The starting design was an antibody Fv modelled against a DUF4145 domain-containing protein from Eubacteriales. It sat across helical surfaces from both ends of the target's sequence.

Target: MTHYLDRIWLYSEFYGEHLRISVQLHEDGNSYAAFLLLFNILELLCKSLKESDDGNVVSDIKWMLDNALITPEEEAFLNGQDGIRKIRNIMTHRNLYEYCFEDDGIVYSFANSETWDIAYANYAPHIIEIMYNAIVNKG

Starting design: VH: EVQLVESGGGLIQPGGSLRLSCAASGLTSSSDAVHWVRQAPGKGLEWVSVLFYEDRKSYADSVKGRFTISRNNSKNTLYLQMNSLRAEDTAIYYCARQKIDYIDSWGQGTLVTVSS VL: DIQMTQSPSSVSASVGDRVTITCRASQGASNYLAWYQQKPGKAPQLLIYANKKLASGVPPRFSGSGSGTDFTLTITSLQPEDFASYYCQQDGPSPPLTFGGGTKVEIK

Residues are numbered sequentially along each chain, not by an antibody numbering scheme. Every structure and binding effect described here was predicted by computation, not measured.

Heavy-chain CDR-H1 and CDR-H2 covered target W9 and L10, flanked by salt bridges to target D6 and R20. CDR-H3 reached target L10, Y132, I135 and V136. The light chain lay along the target's C-terminal end and also paired with target R7. Each design was compared with the parent, the best design up to that point.

The first design combined heavy-chain I100→T with light-chain A50→P/K53→R/D91→I, and our model estimated that it greatly diminished binding. No reliable pose emerged. In the parent, heavy-chain I100 had packed against target I135 and light-chain D91 had formed a salt bridge with target R7. A smaller, polar threonine and an uncharged isoleucine probably served these sites poorly.

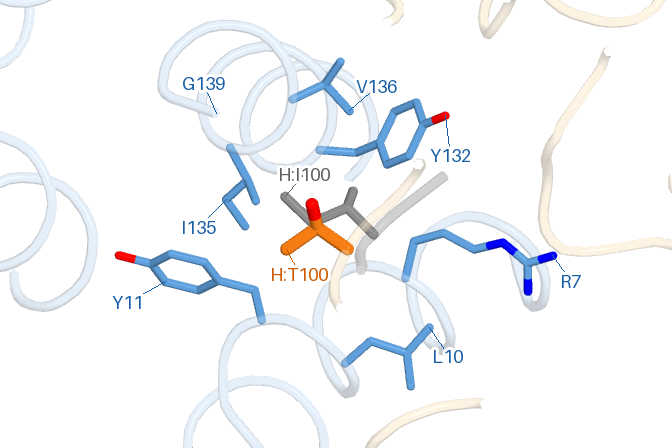
Heavy-chain I100→T overlaid on the parent's pose near target R7, I135 and V136, with the old side chain gray, the new one orange and target residues blue. Throughout, dashed lines are the polar contacts of just the one model drawn; a bond that most other predictions lack is treated as absent in the text.

As a result of heavy-chain D101→S and light-chain D91→N, predicted affinity was lost. Heavy-chain D101 had hydrogen-bonded to target Y132 and packed against V136, whereas serine only grazed them. Light-chain N91 traded the salt bridge with target R7 for a hydrogen bond, and a new bond from the light-chain G92 backbone to R7 apparently did not compensate.

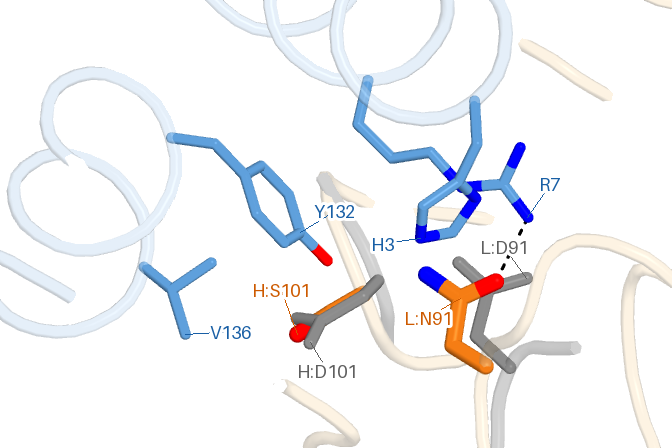
Light-chain D91→N and heavy-chain D101→S beside target R7, Y132 and V136.

With heavy-chain A33→S/R56→I, predicted affinity fell far below the parent's. The complex could not be placed with confidence. Serine put a polar group where alanine had met target L10. Isoleucine removed a nearby like charge from target R20, but could not keep arginine's salt bridge with target D6.

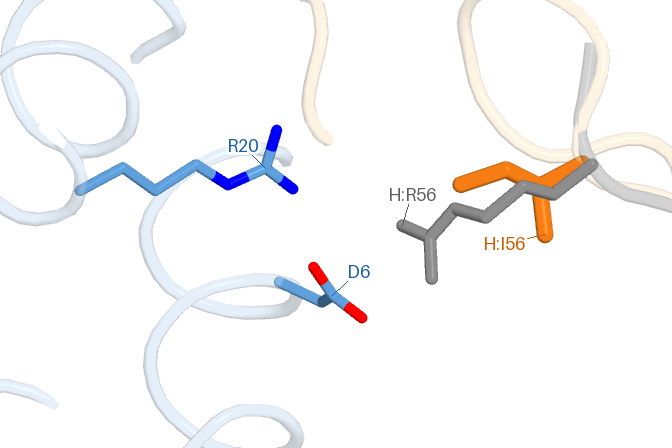
Heavy-chain R56→I overlaid on the parent's pose near target D6 and R20.

Our model estimated that heavy-chain F52→Y/Y53→A with light-chain Y49→I/D91→R sharply diminished binding. The pose was uncertain. The design gave up rings that had rested on the target, heavy-chain Y53 on W9 and R20 and light-chain Y49 on G139. It also turned target R7's acidic partner into a potentially repulsive arginine.

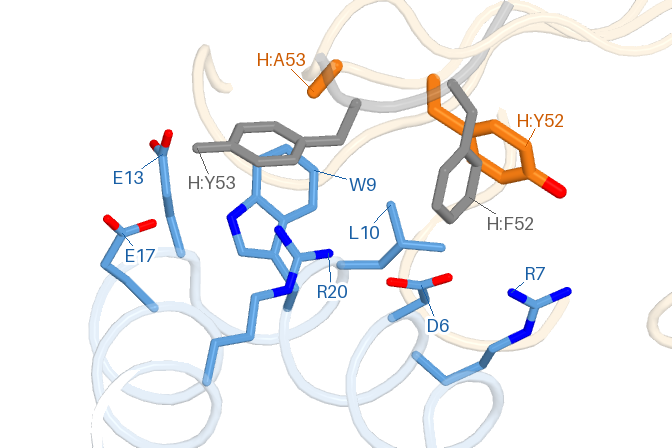
Heavy-chain F52→Y/Y53→A overlaid on the parent's pose near target D6, W9, L10 and R20.

Heavy-chain S29→E/Q98→M/K99→R with light-chain Y32→E resulted in a loss of predicted affinity. Light-chain Y32 had spanned target Y132, N133 and V136 and hydrogen-bonded to N133, while glutamate engaged only Y132. The salt bridge from heavy-chain E54 to target R20 also disappeared. These losses seemed to outweigh the gains, which included heavy-chain M98 packing on target R7.

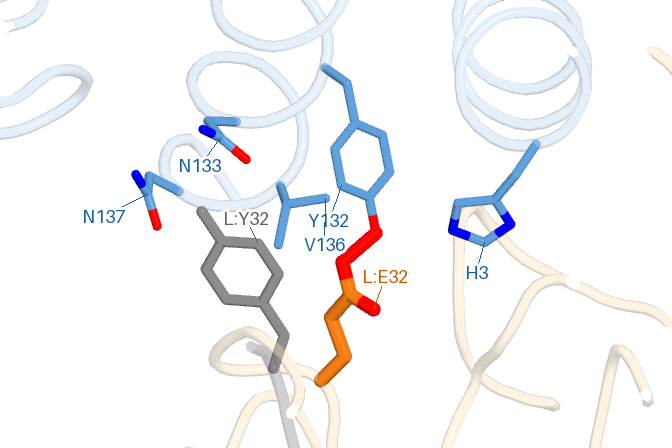
Light-chain Y32→E beside target Y132, N133 and V136.

Heavy-chain S29→L/D101→T improved predicted affinity over the parent and was carried forward. L29 made no lasting target contact. T101 gave up aspartate's hydrogen bond but packed against both target Y132 and V136. Its methyl group, which the earlier serine lacked, may have suited this largely nonpolar patch, although neither mutation was tested alone.

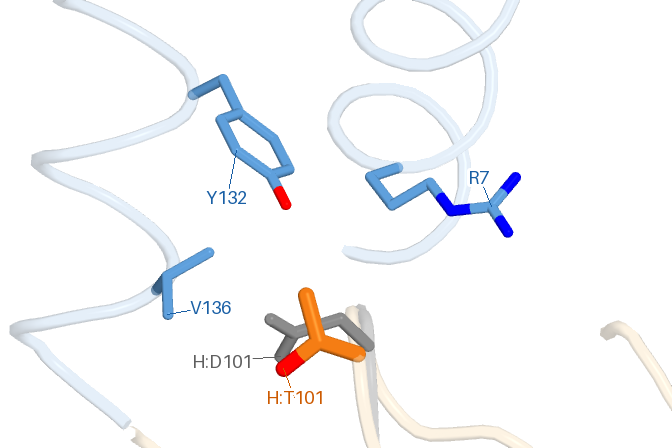
Heavy-chain D101→T beside target R7, Y132 and V136.

Our model estimated that heavy-chain Y53→E/Q98→Y greatly diminished binding. It found no dependable pose. In the current parent, Y53 packed on target D6 and W9 and hydrogen-bonded to D6, so glutamate would have replaced a ring with a like charge beside that aspartate. Tyrosine may also have been too bulky where Q98 met target L10.

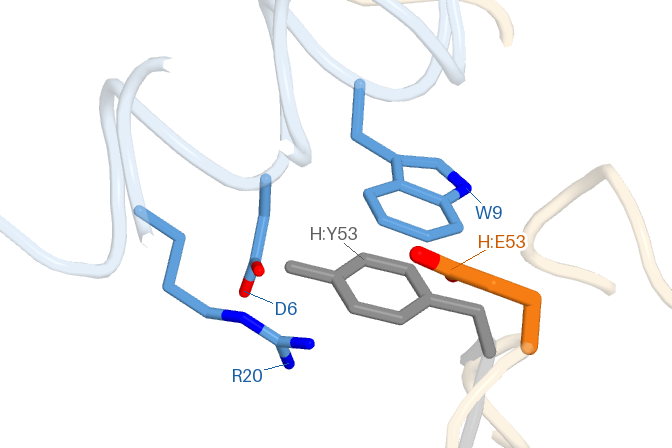
Heavy-chain Y53→E overlaid on the parent's pose near target D6, W9 and R20.

As a result of heavy-chain Y53→E/E54→D, much predicted affinity was lost. The pose was again unresolved. The shorter aspartate may have struggled to reach target R20, E54's salt-bridge partner. Two such results with heavy-chain E53 suggested, without isolating it, that an acid was unwelcome there.

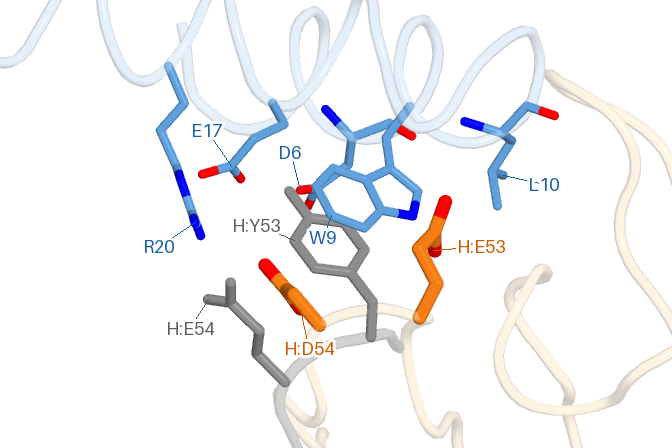
Heavy-chain Y53→E/E54→D overlaid on the parent's pose near target D6, W9, E17 and R20.

With heavy-chain S31→D/F52→P/T101→F and light-chain G92→N, predicted affinity dropped steeply from the parent's. No trustworthy pose remained. Heavy-chain S31 had hydrogen-bonded to target E13, which an aspartate would tend to repel. Proline may have distorted CDR-H2, and phenylalanine may have crowded target Y132 and V136.

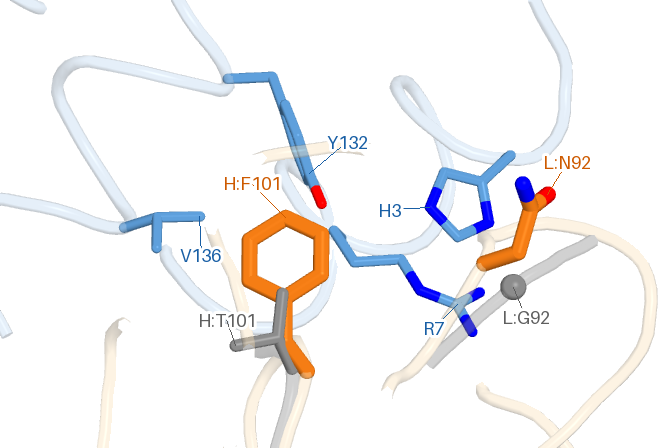
Heavy-chain T101→F and light-chain G92→N overlaid on the parent's pose near target H3, R7, Y132 and V136.

Our model estimated that heavy-chain D32→Q/Y53→P with light-chain Y32→N/P93→K diminished binding. Heavy-chain P53 still touched target W9 but lost D6. Light-chain N32 offered only a hydrogen bond to target Y132 in place of the ring's broad contact, and heavy-chain I100 and T101 both left target V136. New contacts between light-chain N31 and target N137 were apparently insufficient.

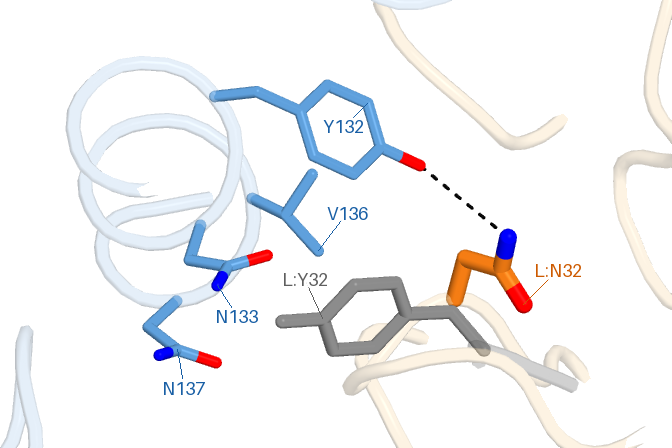
Light-chain Y32→N beside target Y132, N133, V136 and N137.

As a result of heavy-chain F52→W/Y53→F, predicted affinity was gained, and this design became the parent. F52 had only brushed target D6, R7 and L10, but the larger tryptophan packed against all three. F53 lost the hydrogen bond to D6, yet kept its packing on D6 and W9 and added L10. Fuller aromatic coverage of this helix probably outweighed both that bond and heavy-chain T101's lost contact with target V136.

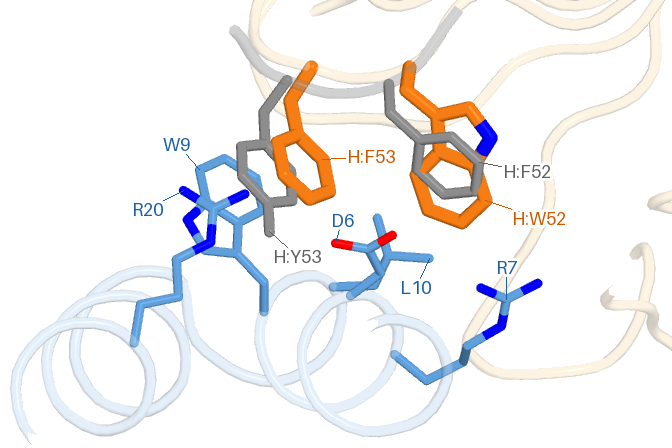
Heavy-chain F52→W/Y53→F beside target D6, R7, W9 and L10.

Heavy-chain D32→S/F53→I/I100→M with light-chain N31→D left predicted affinity far below the parent's. Heavy-chain I53 reached only target W9, giving up D6 and L10, while heavy-chain M100 exchanged target V136 for Y132. Losing the ring was a plausible cause, though these contact changes did not fully explain so large a fall.

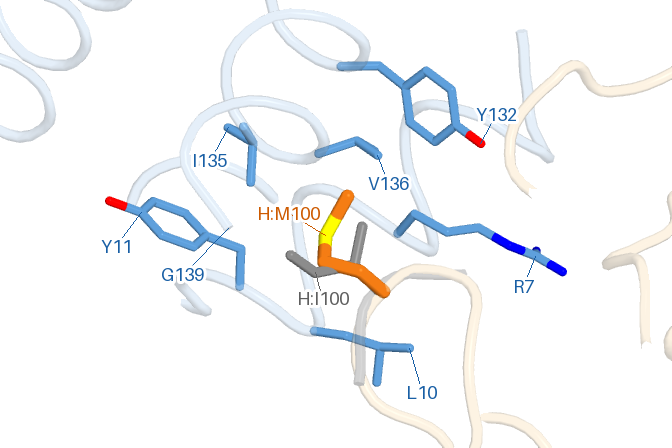
Heavy-chain I100→M beside target R7, Y132, I135 and V136.

Our model estimated that heavy-chain T101→F with light-chain N31→R greatly diminished binding. The binding mode was uncertain. Light-chain N31 had scarcely met target H3, whereas heavy-chain T101 had packed on target Y132. As in the earlier design with phenylalanine here, the site may have lacked room for a ring.

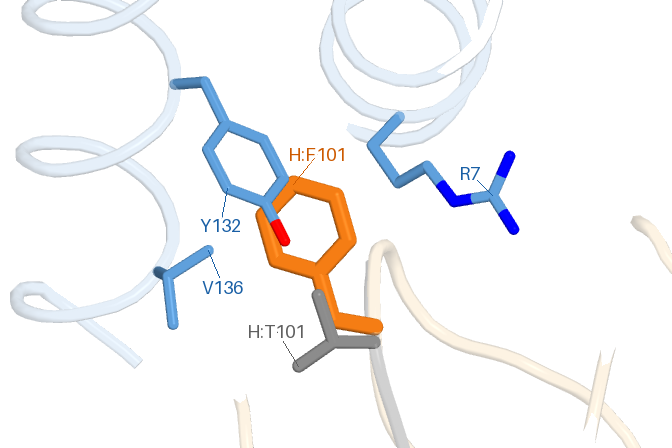
Heavy-chain T101→F overlaid on the parent's pose near target R7, Y132 and V136.

As a result of heavy-chain Y102→L and light-chain K53→E, a large amount of predicted affinity was lost. The model settled on no clear pose. Heavy-chain Y102 had been marginal at target G139, but light-chain K53 had packed on target N137 and hydrogen-bonded to its backbone. Glutamate's side chain could not donate such a bond.

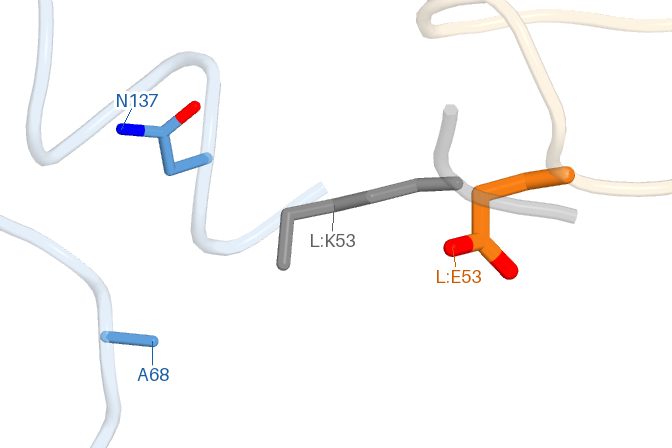
Light-chain K53→E near target A68 and N137.

Heavy-chain I100→V with light-chain G92→Y/P93→D/P96→T improved predicted affinity over the parent and was kept. Light-chain P93 had only skimmed target H3, whereas aspartate packed against it, hydrogen-bonded to it and added a salt bridge to target R7. Heavy-chain V100 retained target R7 and I135 and exchanged V136 for Y132, while heavy-chain T101 regained V136 and hydrogen-bonded to Y132. Light-chain Y92 and T96 made little or no contact. The new charge pair was a likely contributor, but the mutations were not separated.

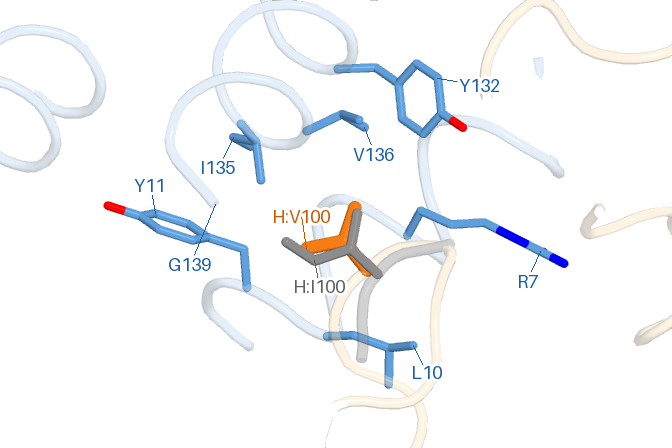
Heavy-chain I100→V beside target R7, Y132, I135 and V136.

This last design was the best overall, with a confidently modelled interface and far better predicted binding than the start. It carried heavy-chain S29→L/F52→W/Y53→F/I100→V/D101→T and light-chain G92→Y/P93→D/P96→T.

Final design: VH: EVQLVESGGGLIQPGGSLRLSCAASGLTLSSDAVHWVRQAPGKGLEWVSVLWFEDRKSYADSVKGRFTISRNNSKNTLYLQMNSLRAEDTAIYYCARQKVTYIDSWGQGTLVTVSS VL: DIQMTQSPSSVSASVGDRVTITCRASQGASNYLAWYQQKPGKAPQLLIYANKKLASGVPPRFSGSGSGTDFTLTITSLQPEDFASYYCQQDYDSPTLTFGGGTKVEIK

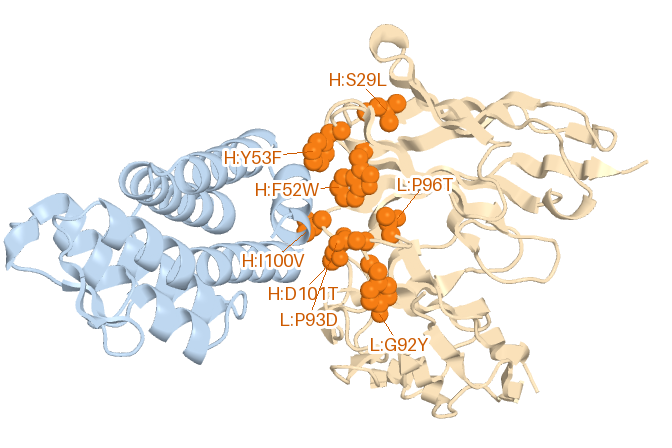
The final complex, with the target pale blue, the binder pale orange and side chains differing from the start as orange spheres.

Taken together, the predictions favored aromatic rings at heavy-chain 52 and 53, covering target D6, R7, W9 and L10. Around them they favored complementary charges: heavy-chain E54 for target R20, heavy-chain R56 for target D6, and light-chain D91 and D93 for target R7. At the target's C-terminal helix, they favored compact, branched side chains at heavy-chain 100 and 101, nonpolar at the first and threonine at the second. Light-chain Y32 supplied a broad ring against target Y132, N133 and V136, and light-chain K53 a donor for the target backbone at A68 and N137.

Because mutations always came in groups, the cautions were inferences. The predictions argued against acids at heavy-chain 31 or 53, near target E13 and D6, and against a bulky ring at heavy-chain 101. They likewise disfavored removing the ring at heavy-chain 53 or light-chain 32, and neutralizing or reversing the charge at light-chain 91.